Target, a bacterial RelE/ParE family toxin of a type II toxin-antitoxin system: MKLVFSPVAIEDLQRLYIFISERNPSSLKKAAKRLRQAFEILKEHPLIGYELDHLTGIRELLVPFGKGNYVIRYRAEKKRVSIAHLWHSREDREAKEA

Starting binder, a 120-residue nanobody (VHH): DVQLVESGGGLVQAGGSLGLSCAASGTIDDVYFVGWYRQAPGKQREMVATSGEGGMEIYADSAKGRFTISRDNAKNTVYLQMNSLKPEDTAVYYCNYLIQRRSGPARLYWGQGTQVTVSS

Computed backbone of the complex, before any changes:
């Protein structure tokens, strides 16, 4: 199964790495490895995430890390897994508190 | 600080090939992502190819099968081999690096750009 990132998802990855490095630089390598492992899981088990919308086929995979989760929003397609968005749940909480 | 220098651009006929390079210099600890982007006149900058940790490689649909990203970590250099070039590939090509600095957060660095022109 192919793994495809939207342009927004690439920007999300870069933002996520910067976010983690600002809060806990020593954990960025572990976070990156955890994300890479999650992407491999989606390639092998594309339906493992929770289905958010049956009509669009959008799913979410929650990946525990630190005091929250990475959230990978994706679609399982016939020949590929398409990553639409990703973030860490702490990003949302911190943004609301600002 | 970190400086990026692109090279390898130029004029080529449709169907031809070009190799771009982007060398990073300065204080570099870890490189998490390297990528190539392009911007044609009147268009927004778009991702062409990205290489991440663990050998992750991501290509835009327009580049798949024709372009290959590679990197030489010892030289802190990323490459883009472009084959079967089309006039629609005409653009300024930019590299970027997401670099972990020795102290402080990771930072995204961009090159100045190199012009690629594909004539019909």
């Amino acid at each position: 199964m192919k793994l495809v990132f939207s342009p927004v998802a690439i920007e999300d990855l870069q933002r996520l790495y910067i976010f983690i490095s600002e809060r806990n630089p020593s954990s960025l390598k572990k976070a990156a490895k955890r994300l890479r492992q999650a992407f491999e899981i989606l390639k092998e088990h594309p339906l493992i995430g929770y289905e958010l919308d049956h009509l669009t086929g959008i799913r979410e995979l929650l990946v525990p890390f630190g005091k929250g989760n990475y959230v990978i929003r994706y679609r399982a397609e016939k020949k590929r897994v398409s990553i639409a968005h990703l973030w860490h749940s702490r990003e949302d909480r911190e943004a609301k508190e600002a | 600080d970190v400086q990026l220098v692109e090279s390898g651009g130029g004029l080529v006929q449709a169907g031809g090939s070009l190799g771009l390079s982007c060398a990073a210099s300065g204080t570099i600890d870890d490189v998490y992502f390297v990528g190539w982007y392009r911007q044609a006149p009147g268009k927004q900058r778009e991702m062409v190819a990205t290489s991440g940790e663990g050998g992750m490689e991501i290509y835009a649909d327009s580049a798949k099968g024709r372009f290959t990203i590679s990197r030489d970590n010892a030289k802190n250099t990323v490459y883009l081999q472009m084959n079967s070039l089309k006039p629609e590939d005409t653009a300024v090509y930019y590299c970027n690096y997401l670099i972990q600095r020795r102290s402080g957060p990771a930072r995204l660095y961009w090159g100045q750009g190199t012009q690629v022109t594909v004539s019909s």

The site was a largely helical surface of the target, running from P7 to K43, together with the strand carrying L3 and F5. In the starting design, binder Y32 and F33 of CDR1 and L98 of CDR3 gathered around target Y17. Binder M56 and I58 of CDR2 lay against target F5, while binder P105 and A106 of CDR3 met target S21. Numbering is sequential along each chain and follows no antibody scheme. All structures and binding effects were computed rather than measured, and may be mistaken.

The CDR3 substitution L98K probably left the binder holding the target far less tightly, according to the prediction. Leucine had rested against target Y17 and I18, whereas the lysine variant could not be placed on the target with confidence. A charged amine would plausibly be costly to bury against these aromatic and aliphatic side chains. The starting design remained the running best.

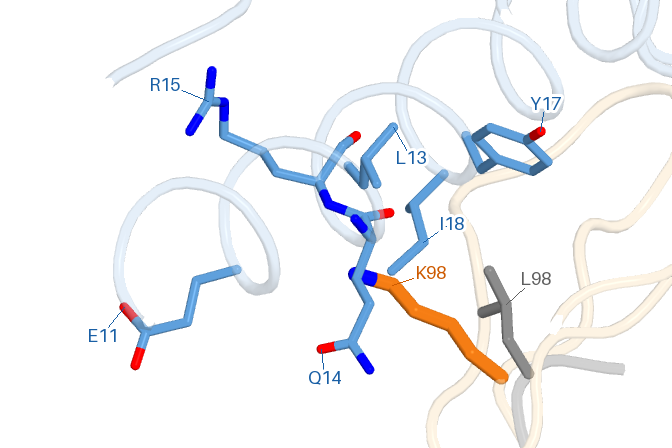
Binder L98K laid onto the earlier design's pose, with the old side chain gray, the new one orange and target residues, including Q14, Y17 and I18, blue. Only one of the repeated predictions is pictured each time, with dashes for its possible hydrogen bonds; the discussion ignores those that don't recur across predictions.

For A106H in CDR3, the predicted verdict was much worsened binding. Alanine had made a backbone hydrogen bond to target S21, and no reliable pose emerged with histidine. A backbone lying this close to the target helix may leave too little room for an imidazole ring. Alanine was retained.

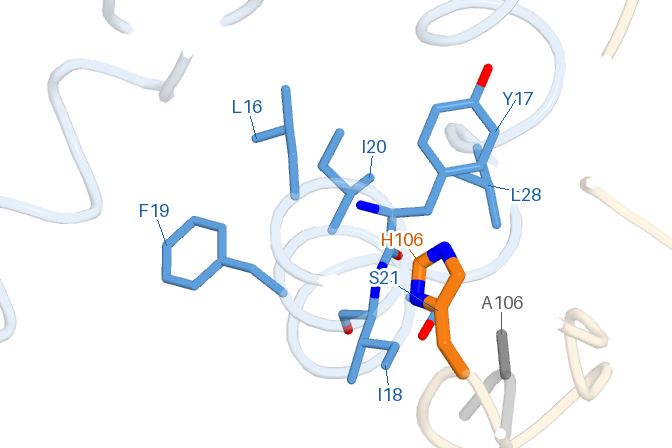
Binder A106H laid onto the earlier design's pose, near target Y17, I18, S21 and L28.

There was reason to expect that L98I made binding weaker. The variant had no dependable pose in which to follow the former contacts with target Y17 and I18, and it was set aside. Isoleucine is as hydrophobic as leucine but branches closer to the backbone, which suggests that shape mattered here as well as nonpolar character.

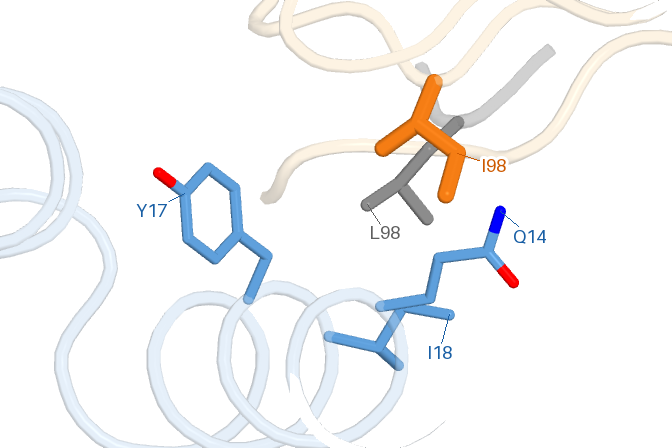
Binder L98I with target Q14, Y17 and I18.

G54R in CDR2 probably left the modelled binding about as tight as before. Glycine had only grazed target R36, while arginine lay against it and brought two positive charges together. Added contact and repulsion may have offset each other. The substitution was not kept.

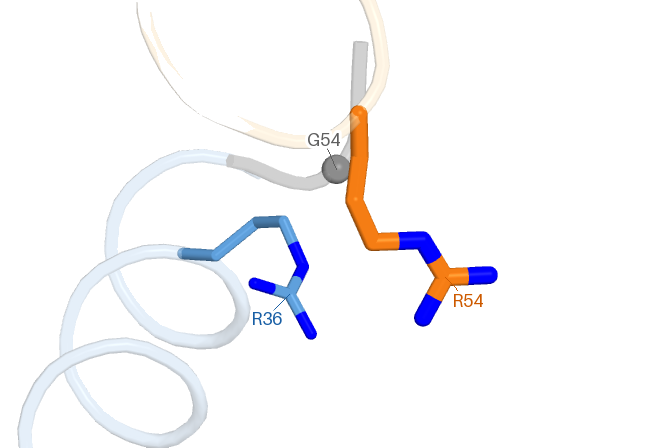
Binder G54R with target R36.

The computed verdict on G104R in CDR3 was greatly improved binding. Glycine had made no consistent contact, and arginine only brushed target P25, too little to explain the gain. Elsewhere, however, binder Q100 acquired a hydrogen bond to the backbone of target P25 and settled against target L28. Replacing a flexible glycine may have favored a loop conformation that brought Q100 into place. This variant became the running best.

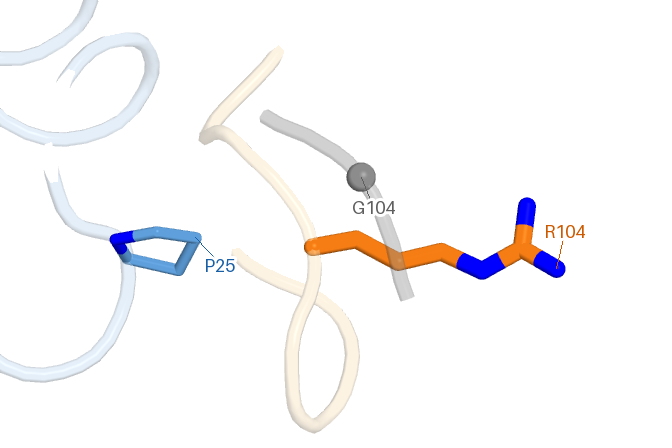
Binder G104R with target P25.

D30T in CDR1 was expected to make binding neither stronger nor weaker than in the new running best. Aspartate had formed a salt bridge with target K29, and threonine kept contact with that lysine without the charge pairing. The salt bridge thus seemed to offer little net advantage, as is common where water competes for charged groups. Aspartate stayed.

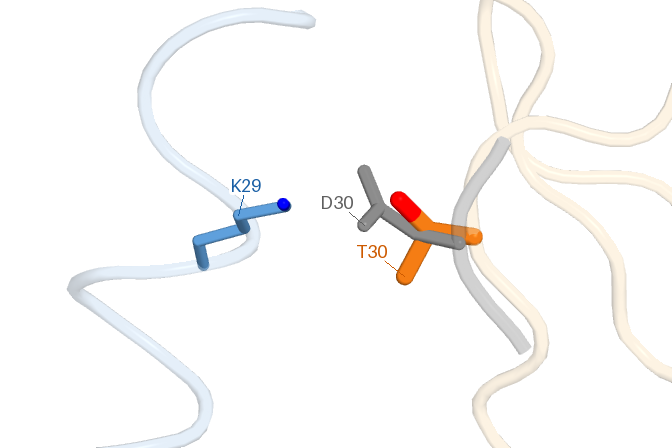
Binder D30T with target K29.

With I58T in CDR2, the binder was predicted to hold the target about as tightly. Threonine touched target F5 and I10 as isoleucine had, although binder T50 lost its contact with target I10. A smaller, more polar β-branched side chain apparently covered this patch adequately. The running best was unchanged.

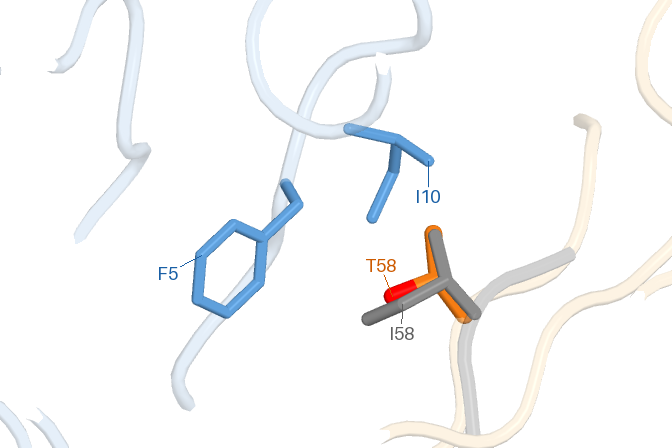
Binder I58T with target F5 and I10.

For A106G, the modelled verdict was sharply worsened binding. The backbone hydrogen bond to target S21 persisted, so the contacts did not account for the loss. Removing the methyl group may have loosened CDR3 and made its bound shape costlier to adopt. Taken with the histidine variant, this suggested a need for a residue that is small yet still restrains the backbone, and alanine remained.

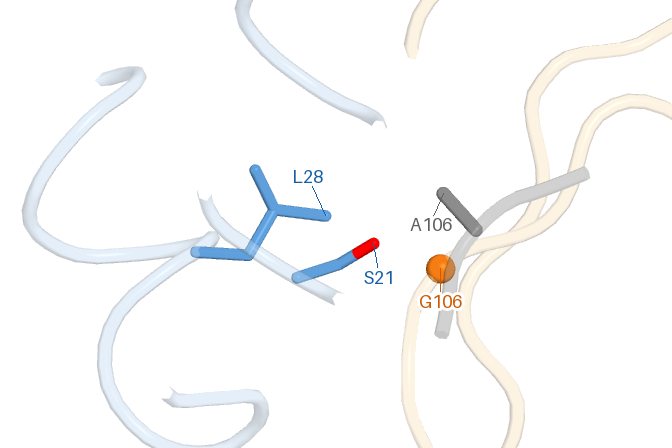
Binder A106G with target S21 and L28.

There was reason to expect that S103I in CDR3 neither strengthened nor weakened binding. Serine and isoleucine both made only glancing contact with target P25, so the added hydrophobic surface presumably found little to cover. The substitution was not carried forward.

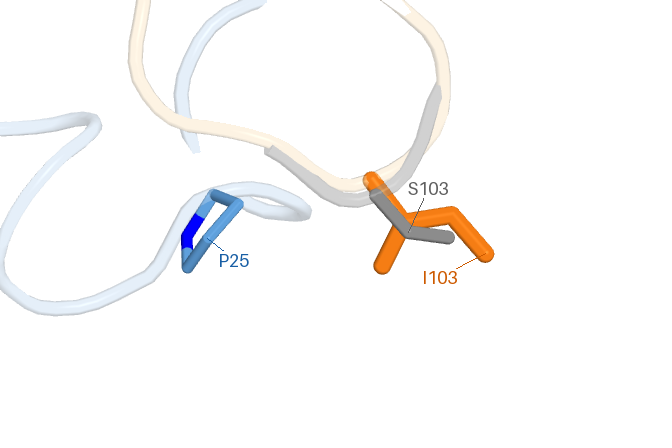
Binder S103I with target P25.

E53D in CDR2 probably left the computed affinity about where it was. Both acids formed a salt bridge with target R36, whose long, flexible side chain could plausibly accommodate a partner one methylene shorter. Glutamate was retained.

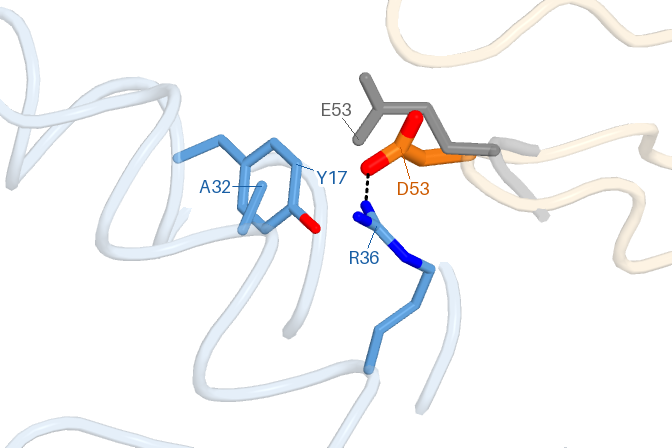
Binder E53D with target Y17, A32 and R36.

For F33I in CDR1 together with I58T in CDR2, the predicted verdict was improved binding. Binder I33 preserved the contacts of phenylalanine with target L13 and Y17 and also reached Q14. Binder T58 stayed against target F5 and I10 and now formed a hydrogen bond to the F5 backbone, which an isoleucine side chain cannot do. Binder L108 regained a contact with target Q14, while binder M56 lost one with target F39.

Since I58T alone had been neutral, the gain could have come from F33I or from the two acting together; F33I was not examined alone. Both substitutions entered the running best.

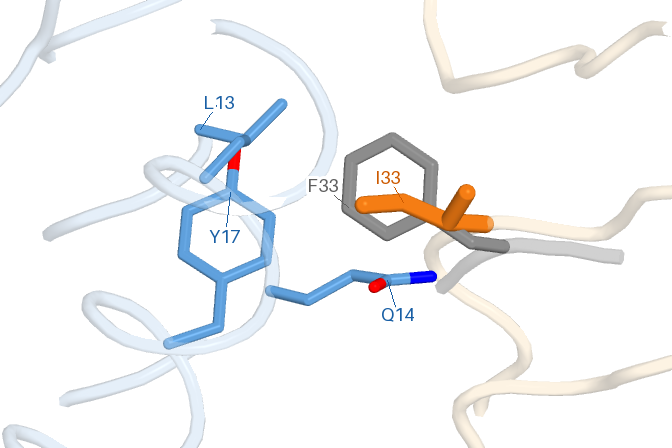
Binder F33I with target L13, Q14 and Y17.

There were grounds to expect that G52L in CDR2 made binding stronger. Where glycine had lacked any lasting contact, leucine reached target F5 and L13. Binder M56 meanwhile left target L13 and recovered its contact with F39. Leucine appeared to fill unused hydrophobic space between the target's strand and helix, perhaps redirecting the methionine as it did so. This variant became the running best.

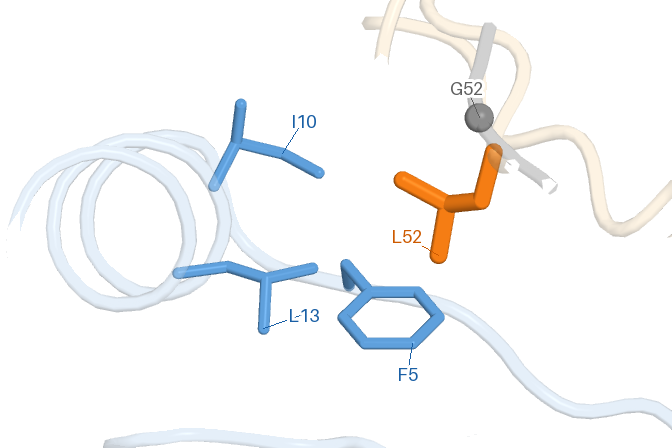
Binder G52L with target F5, I10 and L13.

M56L in CDR2 probably left the modelled complex about as tight. Methionine had lain against target L3, F39 and E40; leucine kept L3 and F39 and exchanged E40 for F5. This mostly nonpolar patch seemed to accept either side chain, and methionine was kept.

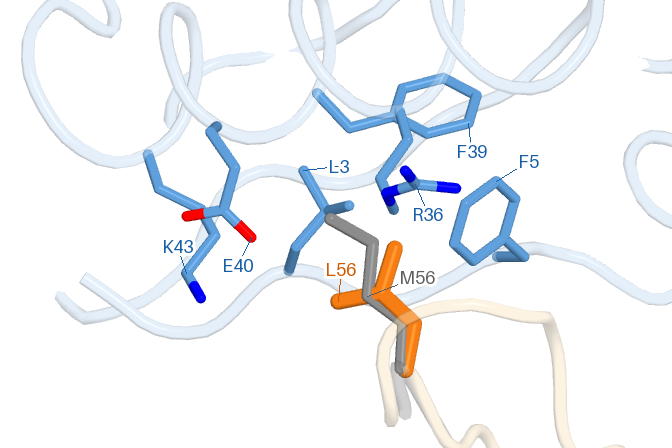
Binder M56L with target L3, F5, F39 and E40.

The computed verdict on V31I in CDR1 combined with M56L was steady binding. Neither valine nor isoleucine at binder position 31 engaged the target consistently, and binder L56 again met target L3, F5 and F39. The extra methylene at position 31 apparently added nothing to an already neutral substitution, and neither was adopted.

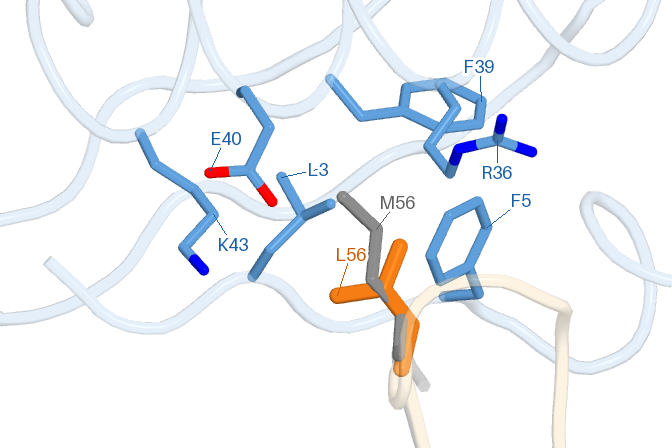
Binder M56L, from the variant also carrying V31I, with target L3, F5, F39 and E40.

G54R paired with S103P was expected to make binding neither stronger nor weaker. Binder R54 lost the faint contact that glycine had made with target R36, while binder P103 skimmed target P25 as serine had. Binder L52 gained contact with target F39, but binder E53 came near the similarly charged target E40. These secondary changes may have been small or may have cancelled. The running best stood.

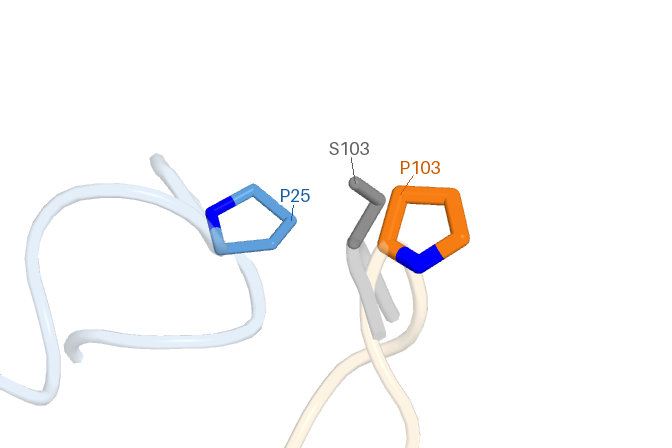
Binder S103P with target P25.

V31I together with P105A in CDR3 probably left predicted binding about as tight as before. Binder position 31 again had no sustained contact, and binder A105 rested on target S21 and E22 as proline had. The proline ring therefore seemed dispensable for that contact. Neither substitution was carried forward.

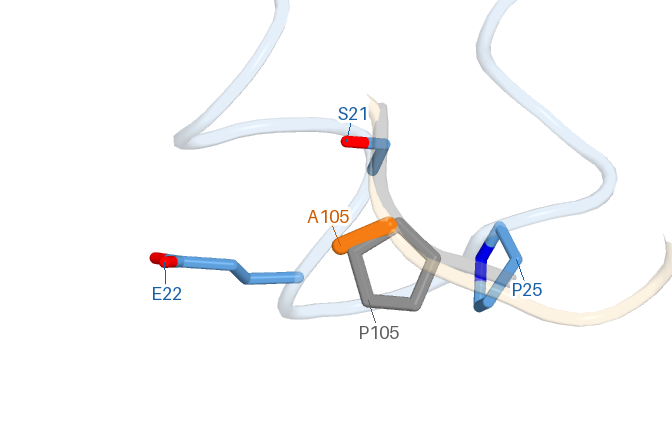
Binder P105A with target S21, E22 and P25.

The best design overall carried F33I, G52L, I58T and G104R. Its interface was modelled with confidence, and it was predicted to bind far better than the starting nanobody.

Final binder: DVQLVESGGGLVQAGGSLGLSCAASGTIDDVYIVGWYRQAPGKQREMVATSLEGGMETYADSAKGRFTISRDNAKNTVYLQMNSLKPEDTAVYYCNYLIQRRSRPARLYWGQGTQVTVSS

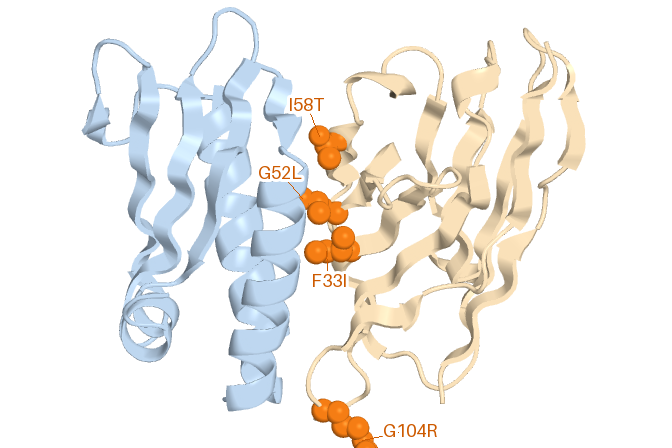
The whole final complex, with the target pale blue, the binder pale orange and the side chains that differ from the start shown as orange spheres.

The predictions favored a binder that covered the target's hydrophobic surface with well-fitted side chains. Binder Y32, I33 and L98 surrounded target Y17, with L98 and L108 also meeting target I18. In CDR2, leucine at position 52 spanned target F5 and L13, and either methionine or leucine at 56 covered target L3 and F39. Binder T58, favored in combination with I33, added a hydrogen bond to the target strand. In CDR3, the predictions favored alanine at 106 beside target S21, and arginine over glycine at 104, which came with binder Q100 engaging target P25 and L28.

The substitutions tried at binder positions 30, 31, 53, 54, 103 and 105 made little predicted difference, and the salt bridge to target K29 appeared optional. The changes to avoid, on these predictions, were a charged lysine or β-branched isoleucine at binder position 98, and either a bulky histidine or a flexible glycine at 106.